The target was a SpoU-type tRNA/rRNA methyltransferase domain protein from Nocardia brasiliensis: MSIRGYYGIGIWHPKRAANVGGLWRSAMSYDAALIATVGRRYATQASDTCATPKSVPLHHYSDIDDLVGHLPHSCPLVAVELDSRAESLTAFAHPARAMYLLGAEDHGLPASVLDRCHRIVTVPTPAPWSLNVAVAGTLVMHDRYLKRLRLPVPE

The starting design was a 63-residue minibinder: MDKEFFFKLAKENFTDEEEQRQFLTAYGYQYKEKGGSLEDFYKVASEFFDDDIIEYLKKVLKQ

Backbone model:
């Protein structure tokens, strides 16, 4: 289950339930420890599987301070954003523990939130636009899965 | 092998064609950036996705 380390996936101020649901399904496929919403609550949809035993739990944090205050020890907050300071996902070395944070659908992460993140990663694309949040999160989780699959299993 | 796993997962998780196009474009771009053959990419992707999506990918990835 968690042989590839610990990680969570979060969405800042999600606007569309479909994006949270899609990201949640991907989080289940990739054994994330949790999915989170920050600032805006998500109403559970009929298509969600949150009632299933051993499903990935959904947490809510009221703001960035709340999220940061609940991070596990040695668990960097990794923004997924199109930013000049970002590392390309292609070369990104995923930490053993990580909380990935995705931005709002239209405006991404505010600068004040991005400044709280320890690392920034960008999913490279042929066009200079942001991806759908569920798609971006799924690509990050898959990349983590592949890169951490080839590492020694932590004791 | 990992392409087949990821294409299957994406097909199951993204039923909307726009989401599929965005996913495959970004994944294909990264695959090409790492030195992968786009001909091989399209061959495997065509096992999971409709021809119109593959033709779209060829346009946006320039192959």
């Amino acid at each position: 289950m968690s042989i590839r380390g610990y990680y969570g996936i979060g969405i800042w101020h999600p606007k569309r339930a479909a994006n949270v649901g899609g990201l949640w399904r991907s989080a289940m496929s990739y054994d994330a420890a949790l999915i989170a919403t920050v600032g805006r609550r998500y109403a559970t949809q009929a298509s969600d599987t949150c009632a299933t035993p051993k499903s990935v739990p959904l947490h809510h944090y009221s703001d960035i301070d709340d999220l940061v205050g609940h991070l596990p020890h040695s668990c960097p907050l990794v923004a997924v954003e199109l930013d000049s300071r970002a590392e390309s996902l292609t070369a990104f070395a995923h930490p053993a523990r990580a909380m990935y944070l995705l931005g709002a659908e239209d405006h991404g992460l505010p600068a004040s939130v991005l400044d709280r993140c320890h690392r920034i990663v960008t999913v490279p694309t042929p066009a200079p636009w942001s991806l759908n949040v569920a798609v971006a999160g799924t690509l990050v989780m898959h990349d983590r899965y592949l890169k951490r699959l080839r590492l020694p299993v932590p004791e | 092998m990992d392409k087949e796993f990821f294409f299957k997962l994406a097909k199951e998780n993204f039923t909307d064609e726009e989401e599929q196009r965005q996913f495959l474009t970004a994944y294909g771009y990264q695959y090409k950036e790492k030195g992968g053959s786009l001909e091989d990419f399209y061959k495997v992707a065509s096992e999971f996705f409709d021809d119109d999506i593959i033709e779209y990918l060829k346009k946006v990835l320039k192959q």

The site on the target ran from a helix bearing Ser26, Ser29 and Tyr30, across a helix bearing Val135, Thr138 and Leu139, to the loop from Val123 to Asn132, with Thr90 nearby. The binder covered it with its first two helices and the loop between them.

The effect of each mutation was judged from a predicted interface, so structures and outcomes alike were computed, not measured. Each mutant was compared with the parent sequence, the best design up to that point.

## Mutant F23W

We began with F23W in the binder's second helix, where Phe23 rested on the target's Val135 and Leu139. The mutant ranked lower, and its placement on the target was uncertain. Tryptophan was probably too bulky for this hydrophobic patch.

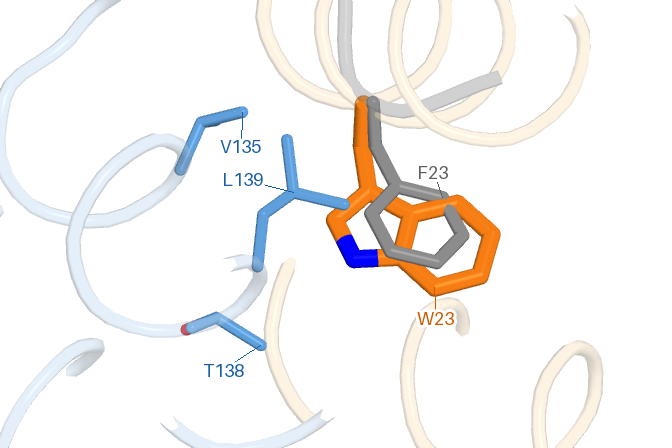
F23W is shown by the target's Val135, Thr138 and Leu139, with the old side chain gray, the new one orange and target residues blue. In every panel, a dashed line is a polar contact in that particular model; the text follows the consensus of the predictions, so the two can differ.

## Mutant Q22W

Next door, Q22W replaced a glutamine that lay against the target's Leu131 and hydrogen-bonded to the backbone of its Asn132. Predicted affinity decreased sharply, and no reliable complex emerged. A large, rigid ring may be unable to reproduce the amide's fit against this loop.

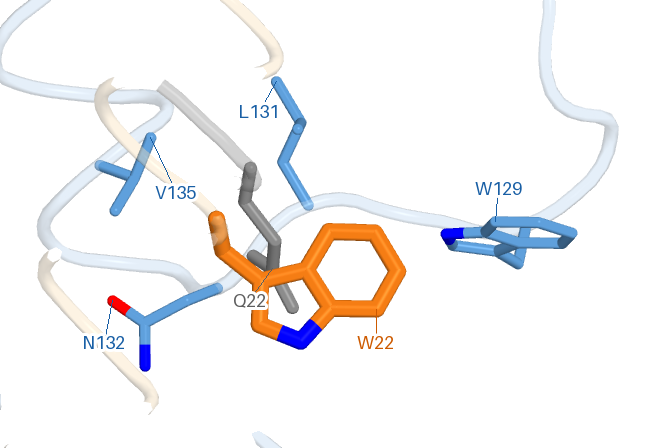
Q22W is shown with the target's Trp129, Leu131, Asn132 and Val135.

## Mutant F6K/Y29H

F6K changed a first-helix residue touching the target's Tyr30, Leu139 and His142, while Y29H changed one lying along the target's Pro124, Thr125 and Pro126. The modelled interface deteriorated badly, leaving no trustworthy arrangement. Burying lysine's charge among those side chains could be costly, although the two effects were not separated.

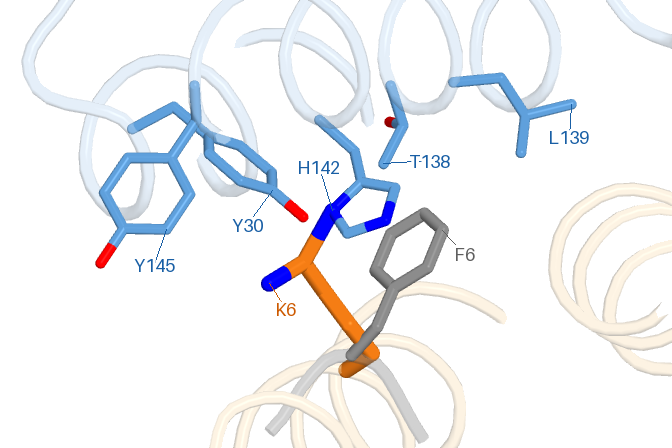
F6K is shown with the target's Tyr30, Thr138, Leu139, His142 and Tyr145.

## Mutant F6V/Q22N

F6V shrank that same phenylalanine, and Q22N shortened the glutamine that reached the target's Asn132 backbone. The pair was predicted to destabilize the complex, and the binder's position became uncertain. Valine may have left a gap where the ring had been, but either mutation could have contributed.

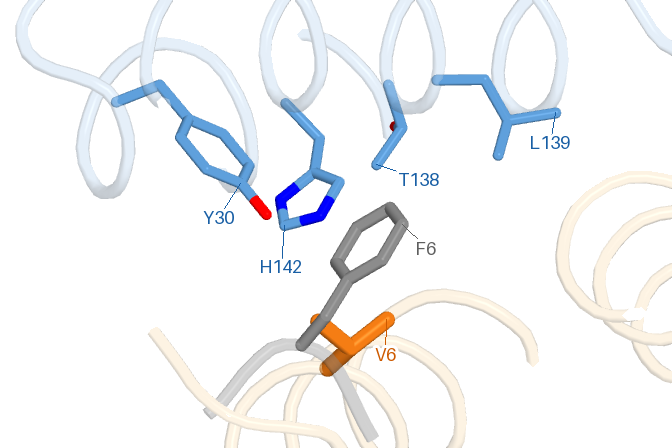
F6V is shown with the target's Tyr30, Thr138, Leu139 and His142.

## Mutant Q30K

Q30K put a positive charge in the second helix, where Gln30 touched the target's Pro124. It was predicted to be very harmful, and no convincing complex formed. The target's Leu89, Val123 and Leu139 make this neighborhood largely nonpolar, and it probably could not compensate for stripping water from lysine.

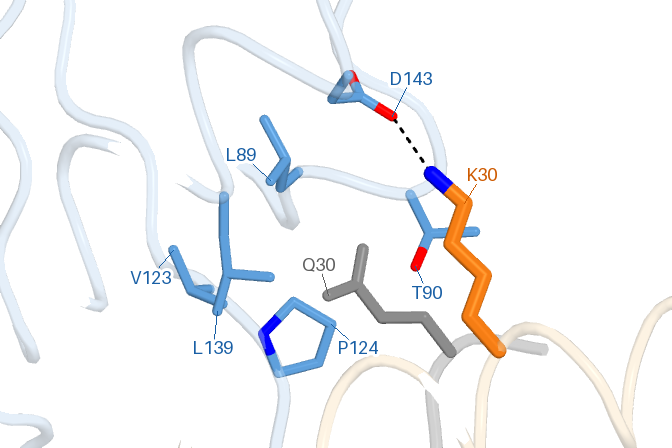
Q30K is shown with the target's Leu89, Thr90, Val123, Pro124, Leu139 and Asp143.

## Mutant F14H

In the binder's connecting loop, F14H replaced a ring that sat on the target's Ala134, Val135 and Thr138. The mutation was predicted to be harmless, though no gain, so the parent sequence stayed. Histidine still touched Ala134 and hydrogen-bonded to Thr138, while the binder's Asn13 lost its bond to the target's Ser26. Gains and losses may have cancelled.

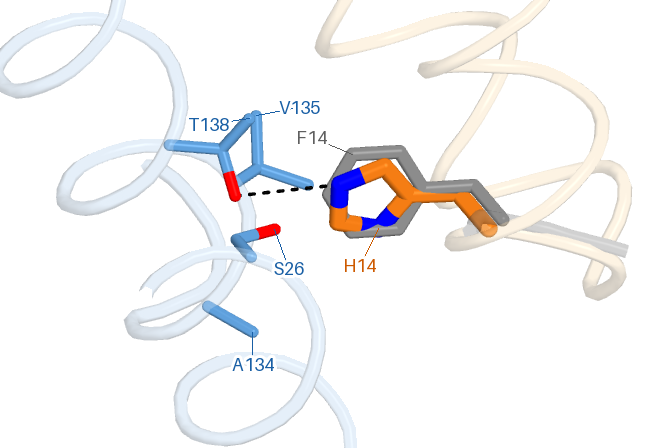
F14H is shown with the target's Ser26, Ala134, Val135 and Thr138.

## Mutant F14Y/K34G

F14Y added a hydroxyl to the same ring, and K34G removed a second-helix lysine that formed a salt bridge with the target's Asp143. This mutant ranked lower and could not be placed reliably. The hydroxyl may have been crowded, or glycine may have loosened the helix as well as removing the charge pair.

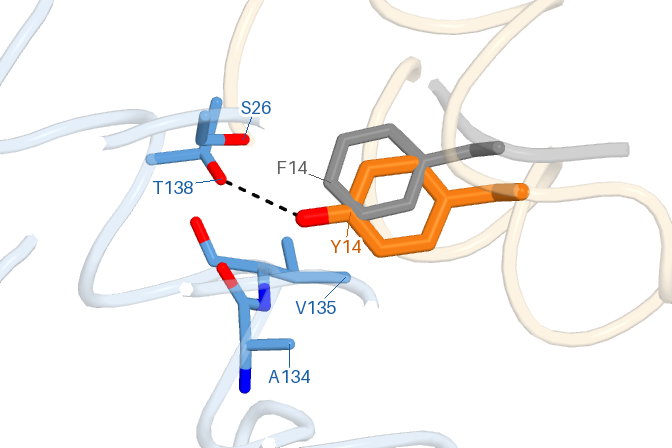
F14Y is shown with the target's Ser26, Ala134, Val135 and Thr138.

## Mutant L9V/E33M

L9V trimmed a first-helix leucine touching the target's Ser29 and Tyr30, and E33M replaced a second-helix glutamate hydrogen-bonded to the target's Thr90. The modelled interface improved, and this became the parent sequence.

Val9 kept the contact with Tyr30, while Met33 only grazed Thr90 and Pro124. Elsewhere, the binder's Phe5, Asn13 and Phe23 gained contacts with the target's Tyr145, Arg25 and Thr138, respectively. The binder may have settled more snugly, but neither mutation could be credited alone.

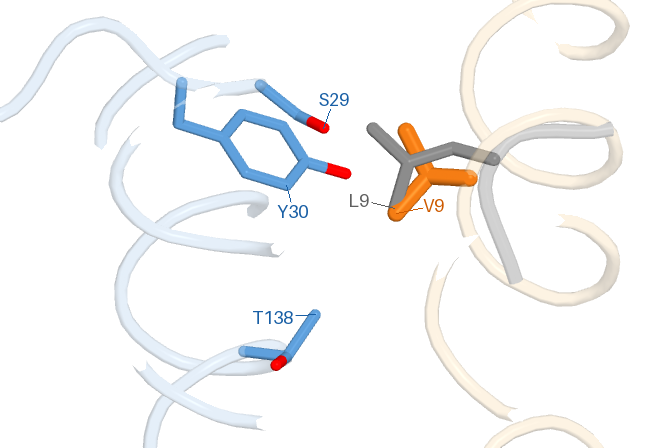
L9V is shown with the target's Ser29, Tyr30 and Thr138.

## Mutant N13L

At the end of the first helix, N13L replaced an asparagine hydrogen-bonded to the target's Arg25, Ser26 and Ser29. Predicted affinity hardly moved, and the parent sequence was retained. Leucine merely brushed those residues and Thr138, while the binder's Ala26 gained contact with the target's Leu139. The hydrogen bonds apparently added little, perhaps because water can satisfy the same groups.

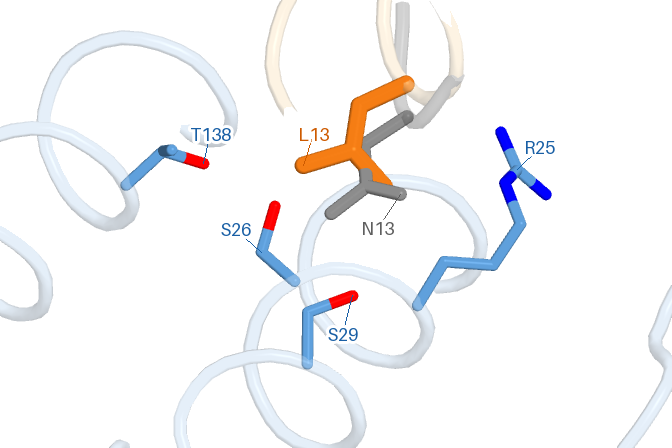
N13L is shown with the target's Arg25, Ser26, Ser29 and Thr138.

## Mutant N13D

N13D gave that hydrogen-bonding asparagine a charged replacement of similar shape. It ranked level with the parent sequence and was not kept. Aspartate held only the bond to the target's Ser29, forming no salt bridge with Arg25, and the binder's Ala26 again met the target's Leu139. The position seemed to tolerate varied chemistry at modest size.

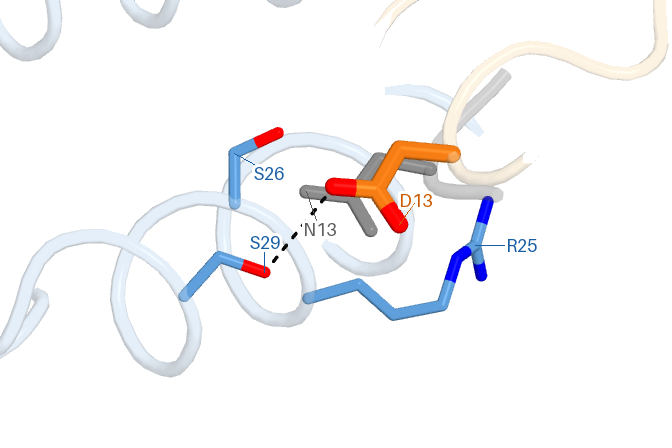
N13D is shown with the target's Arg25, Ser26 and Ser29.

## Mutant D2M/N13Y

D2M changed an aspartate that only skimmed the target's Tyr145 and Leu146, and N13Y placed a ring where asparagine met the target's Arg25 and serines. Together they were predicted to destabilize the complex severely, with no dependable placement. Tyrosine may have exceeded the available room, though D2M was never tested alone.

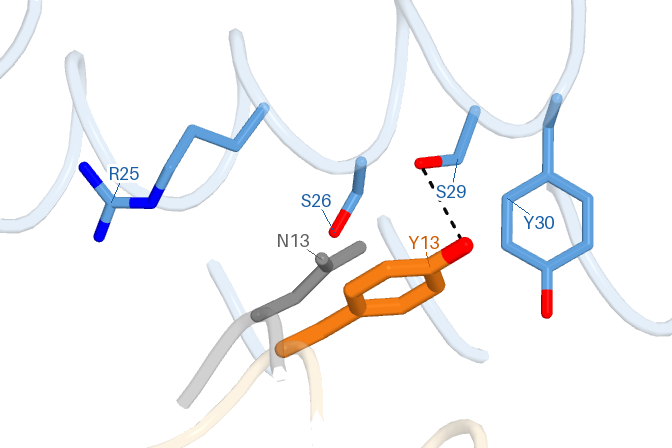
N13Y is shown with the target's Arg25, Ser26, Ser29 and Tyr30.

## Mutant Q22F/Y29D

Q22F removed the amide that bonded to the target's Asn132 backbone beside Leu131 and Val135. Y29D removed the ring lying along the target's Pro124 to Pro126. The mutant ranked far lower, and its arrangement was unresolved. The resemblance to Q22W suggested that a ring fits poorly at binder position 22, although this pair could not establish that.

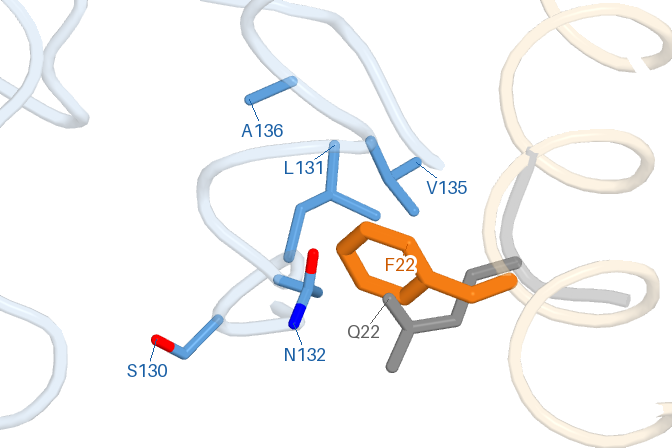
Q22F, with the mutant laid onto the parent's pose, is shown by the target's Ser130, Leu131, Asn132, Val135 and Ala136.

## Mutant Q30M

Q30M returned to the glutamine touching the target's Pro124. Predicted affinity increased, and the mutation joined the parent sequence. Methionine reached the target's Leu89, Thr90 and Val123 as well as Pro124, and the binder's Met33 settled onto Thr90. A flexible, uncharged side chain probably suited this nonpolar recess, which would also explain the result with lysine.

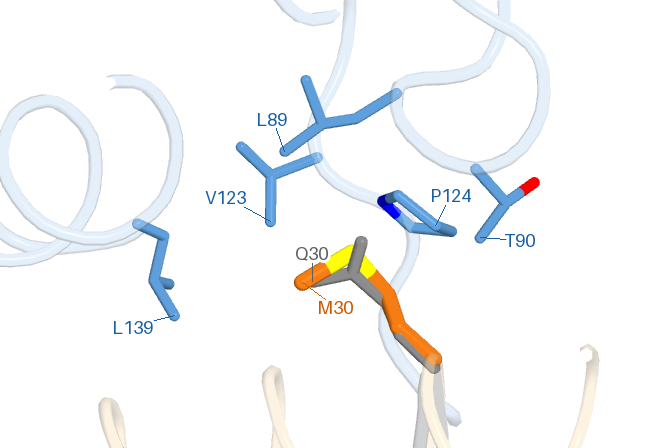
Q30M is shown with the target's Leu89, Thr90, Val123, Pro124 and Leu139.

## Mutant F6H/Q22N

F6H changed the ring now resting on the target's His142, and Q22N again shortened the glutamine beside the target's Leu131 and Asn132. The modelled interface deteriorated. Yet His6 hydrogen-bonded to the target's Tyr30 and His142, and Asn22 preserved the bond to the Asn132 backbone. The binder's Tyr27 did lose contact with the target's Leu139, but the contacts offered no clear explanation.

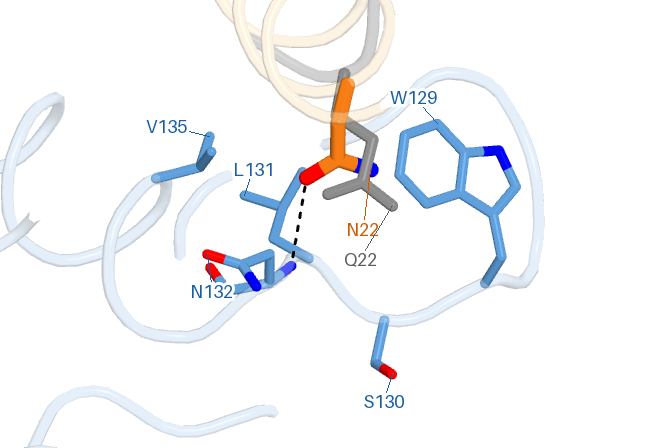
Q22N is shown with the target's Trp129, Ser130, Leu131, Asn132 and Val135.

## Mutant F23L

F23L put a smaller hydrophobic residue where phenylalanine touched the target's Val135, Thr138 and Leu139. It was predicted to stabilize the complex greatly and was carried into the parent sequence.

Leucine touched just Val135 and Thr138. However, the binder's Asn13 regained hydrogen bonds to the target's Arg25 and Ser29, and its Phe14 shifted from the target's Val135 to Gly22. With tryptophan ranking lower and leucine higher, size seemed to matter: less bulk here may have let the surrounding interface seat better.

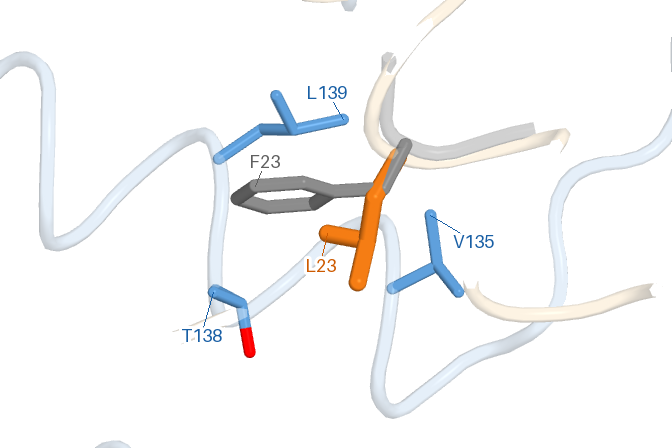
F23L is shown with the target's Val135, Thr138 and Leu139.

## Mutant M33Q

M33Q made a polar residue of the methionine lying on the target's Thr90 and Pro124. Predicted affinity was essentially unchanged, so methionine stayed. Glutamine hydrogen-bonded to Thr90 and still touched Pro124. The binder's Lys34 regained its salt bridge to the target's Asp143 but also approached the target's like-charged Lys147. This edge of the site appeared to accept either packing or hydrogen bonding.

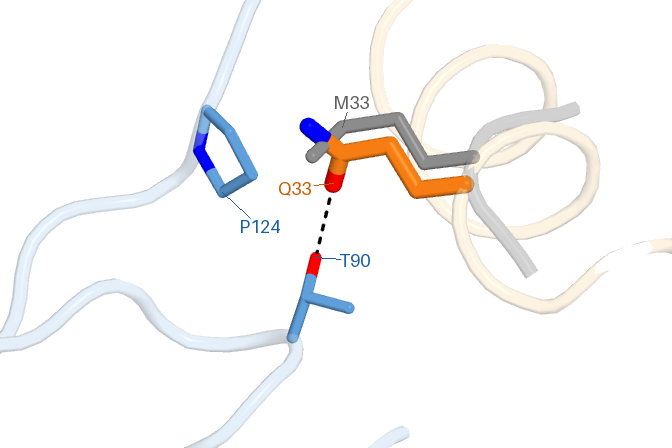
M33Q is shown with the target's Thr90 and Pro124.

## Mutant V9F

V9F enlarged the valine that touched the target's Tyr30. The mutation was predicted to be harmful. Phenylalanine reached more of the target, adding Ser26, Ser29 and Thr138, while the binder's Asn13 lost its hold on Arg25 and Ser26. Since position 13 had tolerated such losses before, the likelier problem was the ring wedging the helices apart.

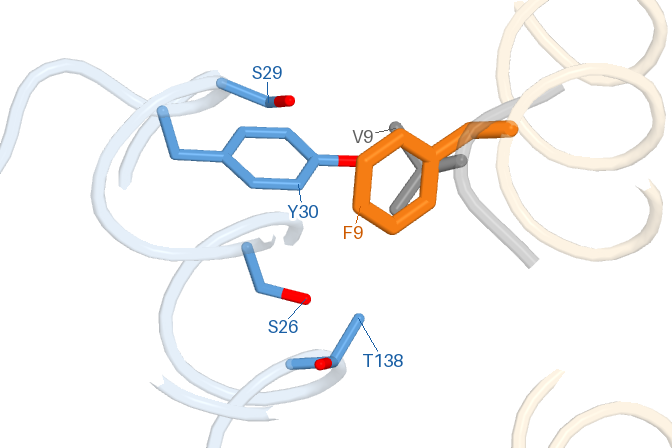
V9F is shown with the target's Ser26, Ser29, Tyr30 and Thr138.

## Mutant Y29D

Y29D, this time alone, replaced the tyrosine along the target's Pro124, Thr125 and Pro126. The mutant ranked about the same and was not adopted. Aspartate touched only Pro126, and the binder's Lys34 again paired with the target's Asp143. The ring seemed dispensable, which pointed toward Q22F as the problem in the earlier pair, although the parent sequence had since changed.

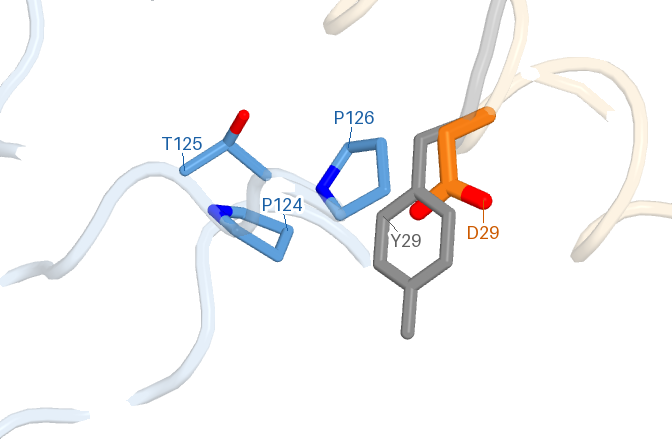
Y29D is shown with the target's Pro124, Thr125 and Pro126.

## The resulting design

The best design carried L9V, F23L, Q30M and E33M. It ranked far higher than the start, with a confidently predicted interface: MDKEFFFKVAKENFTDEEEQRQLLTAYGYMYKMKGGSLEDFYKVASEFFDDDIIEYLKKVLKQ

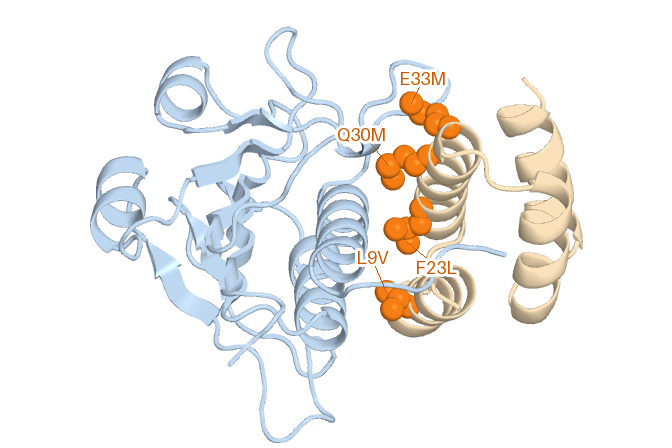
The whole final complex is shown with the target pale blue, the binder pale orange and the side chains that differ from the start as orange spheres.

## What the predictions favor

The predictions favored a well-fitted hydrophobic center over sheer bulk. At binder position 23, leucine suited the target's Val135 and Thr138 better than an aromatic ring. At position 30, they favored methionine reaching toward the target's Leu89, Pro124 and Leu139, and strongly disfavored lysine. At position 9, they favored a small aliphatic residue against the target's Tyr30 over phenylalanine.

They also supported keeping the binder's Gln22 against the target's Asn132 backbone, and its Phe6 against the target's Leu139 and His142. Every mutant altering either ranked lower, though only Q22W was tested alone.

Other binder positions allowed more freedom: leucine or aspartate at 13, histidine at 14, aspartate at 29 and glutamine at 33 each made little predicted difference. The things to avoid were large rings at positions 9, 22 and 23, possibly also at 13, and a positive charge in the recess beside the target's Pro124.